Engineer: The target is the transcriptional regulator TrmB from Methanomicrobiales.

Target sequence: MGPDTVVHLSDTDIEIIDILSDVGLKSGEARVLVVLFKGYDLTSRELERISDLRQPEVSIAINQLIKRSWVYVTSHITEKKGRPVKVYSLQRSIDEILDQIKGEIEGDYRRKIEVIERVRVMVREAKETE

Starting binder sequence: SEEEEKAELKRIMENVQRHLKKFGITLSADVYYEDGELYGEIDGFLDENGNEIELTLEELIEIHEYAKRELGDEKDPLSRELIEYLRKLIEEKQ

Predicted starting complex, target first:
Amino acid sequence: MGPDTVVHLSDTDIEIIDILSDVGLKSGEARVLVVLFKGYDLTSRELERISDLRQPEVSIAINQLIKRSWVYVTSHITEKKGRPVKVYSLQRSIDEILDQIKGEIEGDYRRKIEVIERVRVMVREAKETE
Amino acid sequence: SEEEEKAELKRIMENVQRHLKKFGITLSADVYYEDGELYGEIDGFLDENGNEIELTLEELIEIHEYAKRELGDEKDPLSRELIEYLRKLIEEKQ
């Protein structure tokens, strides 16, 4: 649960968002993820405010982060209305998330390298048939 | 009043769900008042069994065009956010 202190994205946070976007995360996913890296458990409303994303973008980003098993949902009821409020938290450590991103990048490059080796074989076979 | 607010929230949700029922889906969403302001939050779509479902591009386009026609004049944030949510999902699949 976060404090009443104003949480915002620093220049360093923005740089991290840009880097994560460049290596393959969608911009909204990167923004929400980096906001959560600050260590607070946040509602969708708080995520919208801090990330400077509109609600549909926050919802889409959150859903993708949940599908990745990086974020999970907690609920609590506000006293005034009794409405359950979804609170989002990191499901894995920052290091585990970064390791998984690294592994996905390595896997993608490994697959691309394998494609080039297949092309080598295909070209050799085409020349032999002529 | 609190009773008036609850009735308005119910009306908004029922209107949206009534329209989506034509497609065999329900909206996983919440609509609420916070500090006198009305908000909508959309989590996704559910099938007839209450399971989360991902719609195809063709389904999203069909529902989006329908929502613009039937909900486009609505002032509440749930209707407005649904139309934008569908637009963003379509954008992602293209």

Analyst: All structures and binding outcomes here are a model's predictions, not measurements.

Engineer: If the binder takes E92→Y in helix 3, does predicted binding suffer?

Analyst: No, predicted binding improves greatly. E92 only grazes the target's K26 and I60. Y92 rests against both and against target Q64, hydrogen-bonds to target E29 and makes a backbone hydrogen bond with K26. Binder E34 also gains a salt bridge to target K81. The broad ring probably covers a surface that glutamate leaves exposed. This candidate becomes the parent sequence.

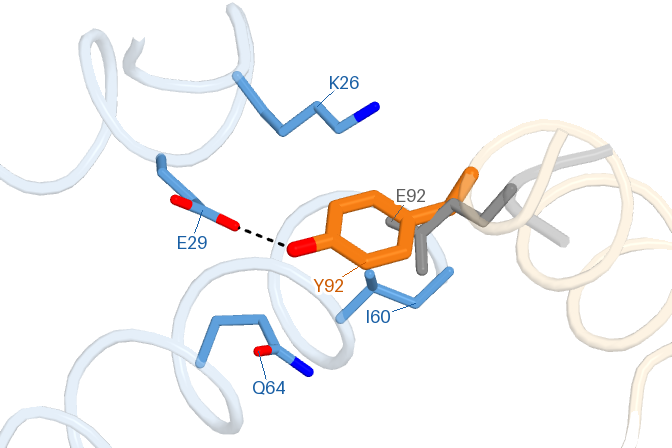
E92→Y, with the old side chain gray, the new one orange, and target K26, E29, I60 and Q64 blue. Only one of the repeated predictions is pictured each time, with dashes for its possible hydrogen bonds; some don't hold up in repeat predictions, and the text doesn't count them.

Engineer: Does Y92→R lose or gain predicted affinity relative to the parent sequence?

Analyst: It loses a great deal. Tyrosine sits against target K26, I60 and Q64, but with arginine the binder cannot be placed reliably, so there are no new contacts to compare. A flexible, positive side chain may be poorly suited beside K26, though that is only an inference. Y92 stays.

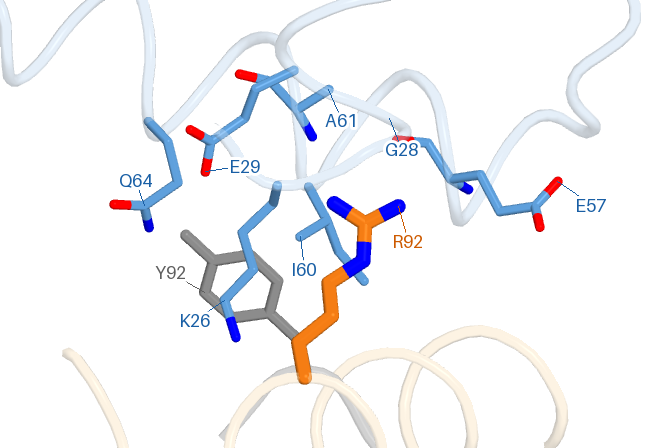
Y92→R laid onto the parent sequence's pose, near target K26, E29, E57, I60 and Q64.

Engineer: Is modelled binding tighter or looser after Y92→S?

Analyst: Looser. Serine keeps the backbone hydrogen bond with target K26, but gives up the packing against target K26, I60 and Q64 and the hydrogen bond to target E29. It seems too short to reach them. A salt bridge appears between binder E81 and target R54 without making up the difference, and the edit is dropped.

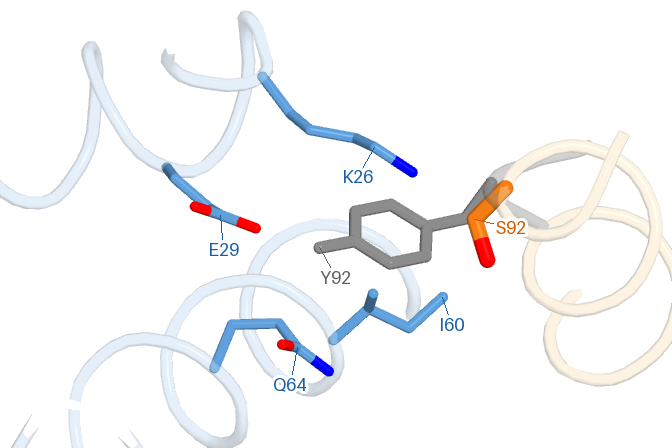
Y92→S beside target K26, E29, I60 and Q64.

Engineer: Would I42→L, in the binder's strand 2, hurt predicted binding?

Analyst: No, it holds steady. Both residues make backbone hydrogen bonds with target Q55 and S59. Exchanging hydrophobic side chains of the same size plausibly leaves the main chain where it is. The parent sequence keeps I42.

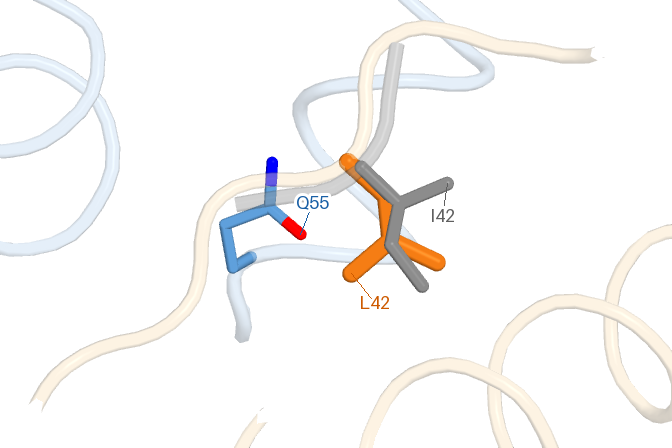
I42→L near target Q55.

Engineer: Does the candidate with E81→N in helix 3 lose or gain computed affinity?

Analyst: It gains computed affinity. Glutamate and asparagine both lie against target P56, and binder Y92 actually loses its backbone hydrogen bond with target K26, so the contacts do not explain the gain. A shorter, neutral side chain may sit more comfortably against the nonpolar proline ring. This candidate, carrying N81 and Y92, becomes the parent sequence.

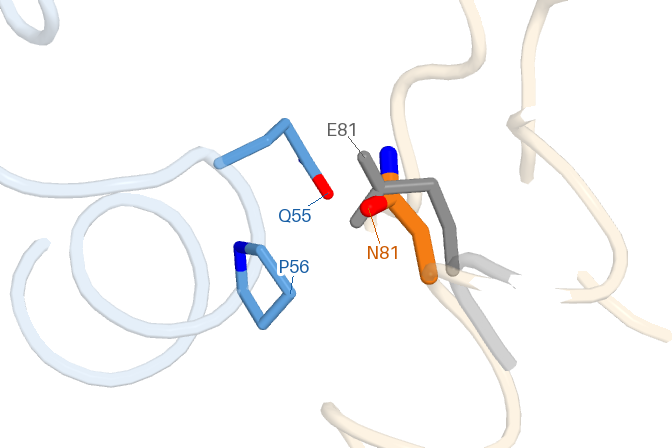
E81→N beside target Q55 and P56.

Engineer: Tighter or looser predicted binding after Y39→Q in strand 2?

Analyst: Looser. Y39 lies against target R45 and hydrogen-bonds to it, whereas glutamine hardly reaches it. An aromatic ring offers arginine a flat, electron-rich face, which a flexible amide probably cannot replace. Y39 stays.

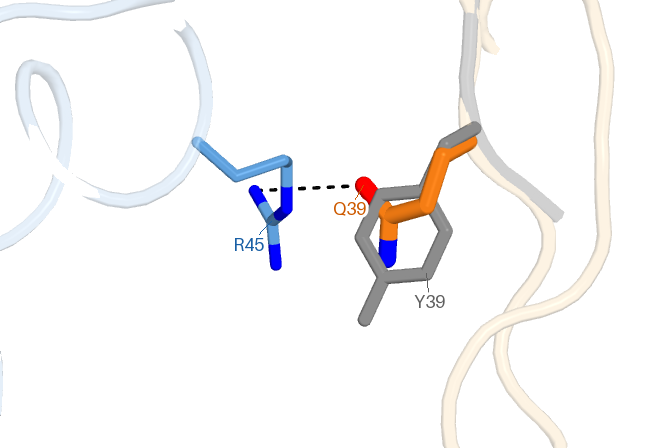
Y39→Q next to target R45.

Engineer: With Y92→W in helix 3, is binding expected to suffer?

Analyst: No, it is expected to stay about level. Tryptophan still covers target K26, I60 and Q64 and hydrogen-bonds to target E29, although it lacks the packing against E29 that tyrosine shows in this parent sequence. Both offer an aromatic surface with a hydrogen-bond donor, which may be why either serves. Y92 is retained.

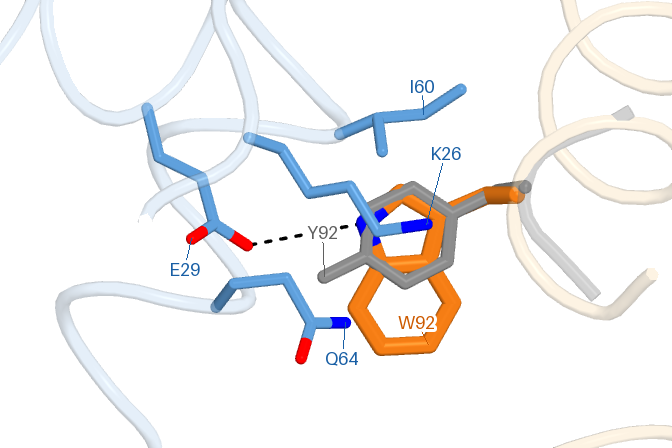
Y92→W among target K26, E29, I60 and Q64.

Engineer: Is predicted affinity lost or gained with Y85→M, in the same helix?

Analyst: Neither. Methionine leans on target P56 and I60 as tyrosine does, suggesting that this patch needs hydrophobic bulk more than a ring. Elsewhere, binder D30 gains packing against target R83, and binder Y32 a hydrogen bond to target R45, with no net benefit. Y85 stays.

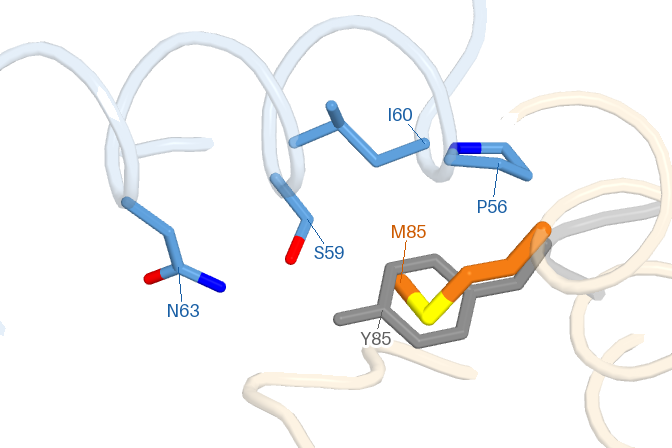
Y85→M with target P56, S59, I60 and N63.

Engineer: Does A7→E in helix 1 make modelled binding tighter or looser?

Analyst: Neither, really. Alanine has no lasting contact with the target, and nor does glutamate, so the added charge presumably lies too far away to matter. The edit is not carried forward.

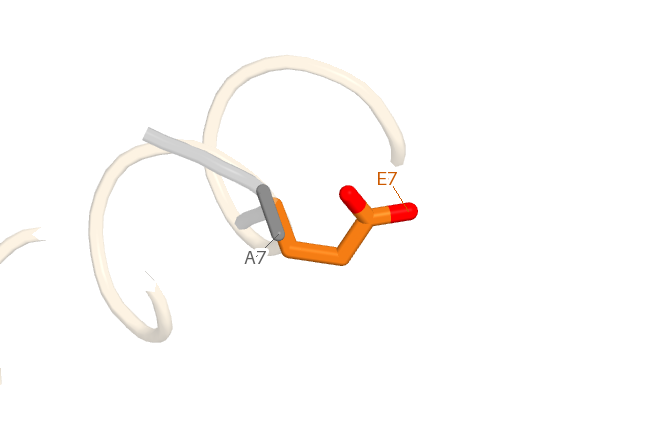
A7→E, with no target residue close enough to be drawn.

Engineer: If strand 2 takes E41→D, does predicted binding weaken?

Analyst: No, it holds about steady. Both acids touch target Q55 and sit near the like charge of target E48. Aspartate adds a salt bridge to target R45, and binder Y32 gains a hydrogen bond to that arginine, but binder E34 loses its salt bridge to it and binder Y39 its hydrogen bond. R45 appears simply to trade partners. E41 stays.

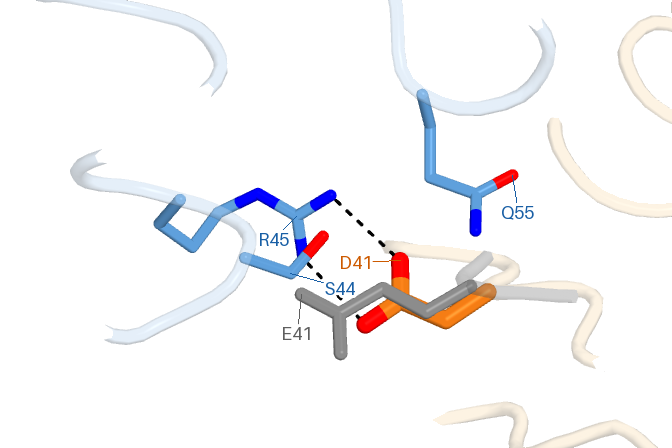
E41→D near target S44, R45 and Q55.

Engineer: Does E54→D, in a binder loop, lose or gain expected affinity?

Analyst: Neither gain nor loss is expected. Either acid forms a salt bridge with target K67, perhaps because the loop can adjust to the shorter side chain. The parent sequence is unchanged.

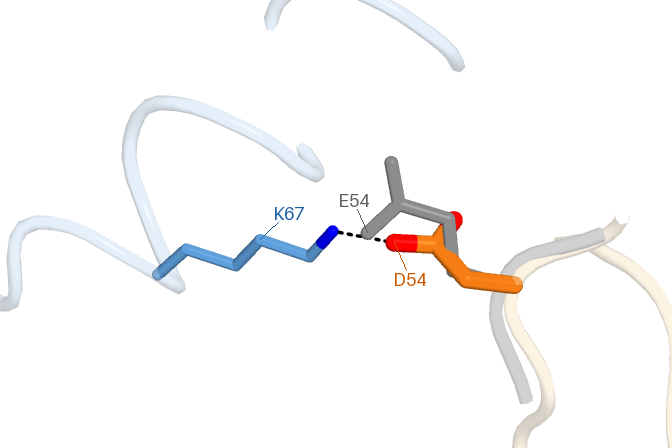
E54→D beside target K67.

Engineer: Tighter or looser computed binding after E41→Y in strand 2?

Analyst: Looser. Tyrosine keeps the contact with target Q55, removes the like-charge pairing with target E48, and adds packing against target S44 and S59 and a hydrogen bond to target Y88. Binder N81 also gains a hydrogen bond to Q55. These contacts look favorable and do not explain the loss, though the ring's bulk may be awkward here. E41 is kept.

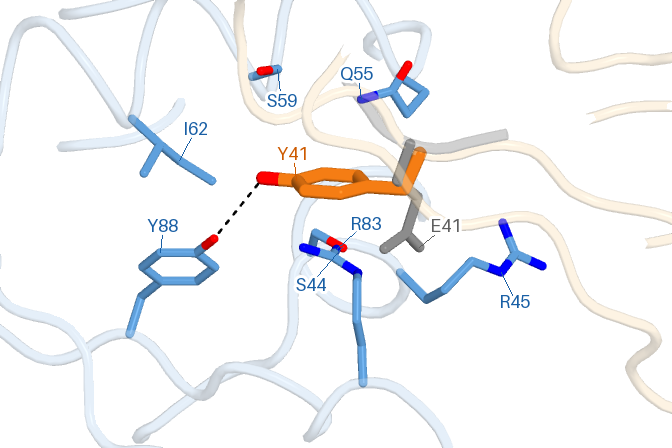
E41→Y among target S44, R45, Q55, S59 and Y88.

Engineer: Would predicted binding suffer from Y92→E, which restores the starting residue in helix 3 while keeping N81?

Analyst: Yes, it suffers. The ring's packing against target K26, E29, I60 and Q64 and its hydrogen bond to E29 give way to glancing contact with K26 and I60. Glutamate also cannot normally donate a hydrogen bond to another carboxylate. The ring seems to matter with N81 present too, and Y92 stays.

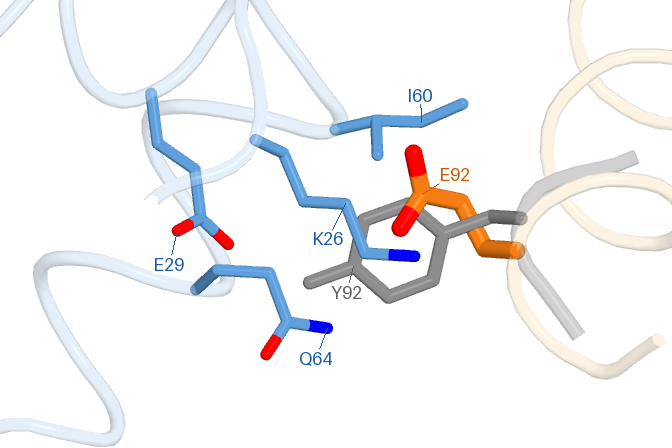
Y92→E with target K26, E29, I60 and Q64.

Engineer: Does the candidate with Y39→F in strand 2 lose or gain modelled affinity?

Analyst: Neither. Phenylalanine gives up the hydrogen bond to target R45 but still lies against it. Taken with the glutamine candidate, this suggests that the ring does the work and the hydroxyl is dispensable. The parent sequence keeps Y39.

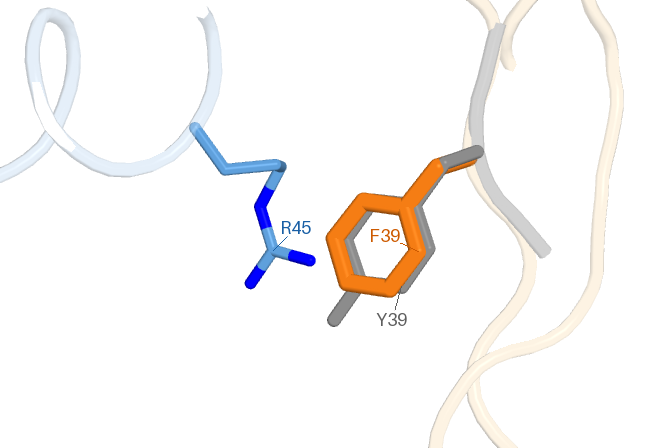
Y39→F next to target R45.

Engineer: Is predicted binding tighter or looser after I42→G, in the same strand?

Analyst: Looser. The backbone hydrogen bonds with target Q55 and S59 remain, but neighboring binder D43 loses its own with target N63. Since leucine is tolerated, a substantial side chain probably steadies the strand, while glycine lets it flex. I42 stays.

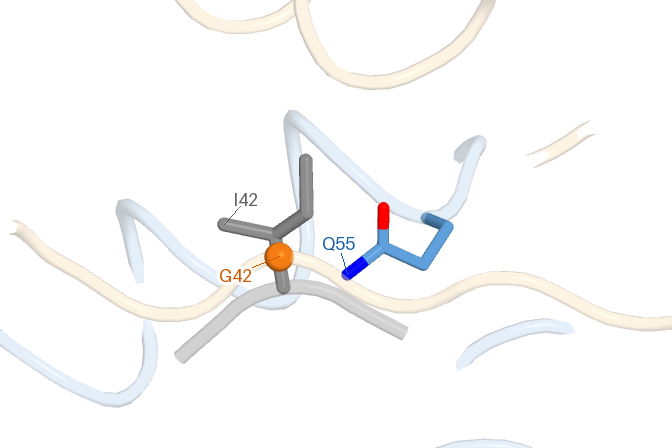
I42→G near target Q55.

Engineer: If the next residue takes the edit D43→E, does computed binding suffer?

Analyst: No, it stays much the same. Glutamate preserves the backbone hydrogen bond with target N63 and the salt bridge to target K86, and adds packing against that lysine. Binder R87 also no longer sits close to the like charge of target R54. Either acid apparently reaches well enough, and D43 is retained.

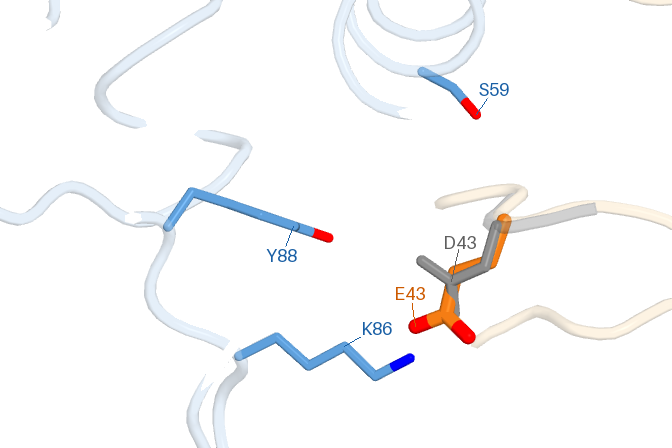
D43→E with target S59, K86 and Y88.

Engineer: Does Y32→K in strand 1 lose or gain predicted affinity?

Analyst: It loses predicted affinity. Y32 rests against target R83, while lysine merely brushes target V85. Binder E34 loses its salt bridge to target R45, binder Y39 switches its hydrogen bond from R45 to target E48, and binder E41 is no longer close to E48. Replacing a ring with a positive charge near these arginines may unsettle the whole patch. Y32 stays.

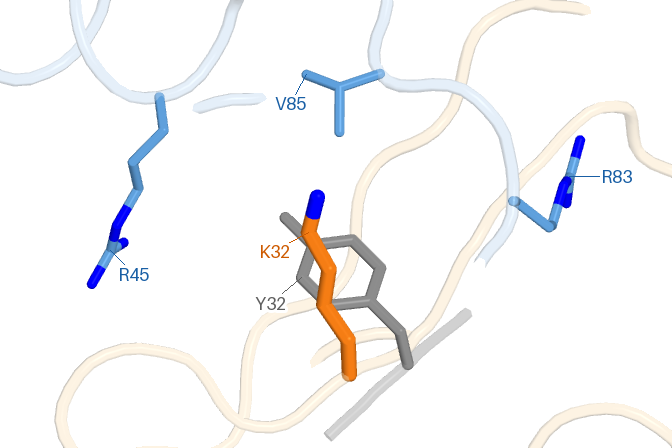
Y32→K near target R45, R83 and V85.

Engineer: Which candidate ranks best overall?

Analyst: The one carrying E92→Y and E81→N, which is predicted to bind far better than the starting binder and has a confidently modelled interface.

Its sequence is: SEEEEKAELKRIMENVQRHLKKFGITLSADVYYEDGELYGEIDGFLDENGNEIELTLEELIEIHEYAKRELGDEKDPLSRNLIEYLRKLIEYKQ

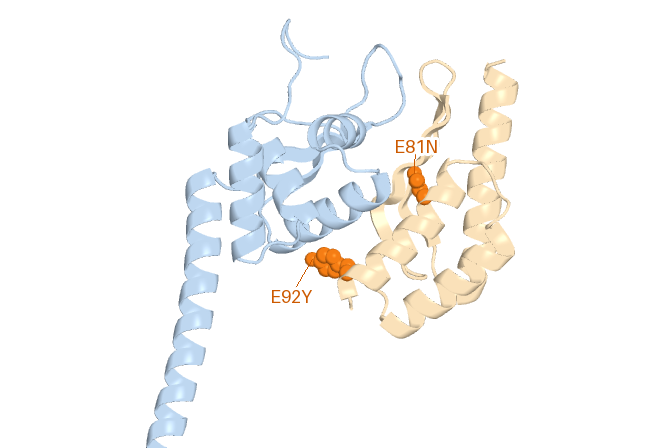
The final complex, with the target pale blue, the binder pale orange, and the side chains from E81→N and E92→Y as orange spheres.

Engineer: What does this target want from a binder?

Analyst: Along the binder's helix 3, the predictions favor an aromatic hydrogen-bond donor at 92, tyrosine or tryptophan, covering target K26, I60 and Q64 and bonding to target E29. They prefer asparagine to glutamate at 81, against target P56, and accept tyrosine or methionine at 85, over P56 and I60. Binder L89 also touches I60, while binder E84 and K88 pair with target R54 and E57, though no edit tests those positions.

On the binder's strands, they favor rings against the target's arginines: tyrosine at 32 for R83, and tyrosine or phenylalanine at 39 for R45. Isoleucine or leucine suits 42, where the backbone bonds to the target. Either acid serves at 41, and likewise at 43 and 54, which face target K86 and K67.

The predictions argue against arginine, serine or glutamate at binder position 92, lysine at 32, glutamine at 39 and glycine at 42. They also disfavor tyrosine at 41, where extra contacts come with weaker modelled binding.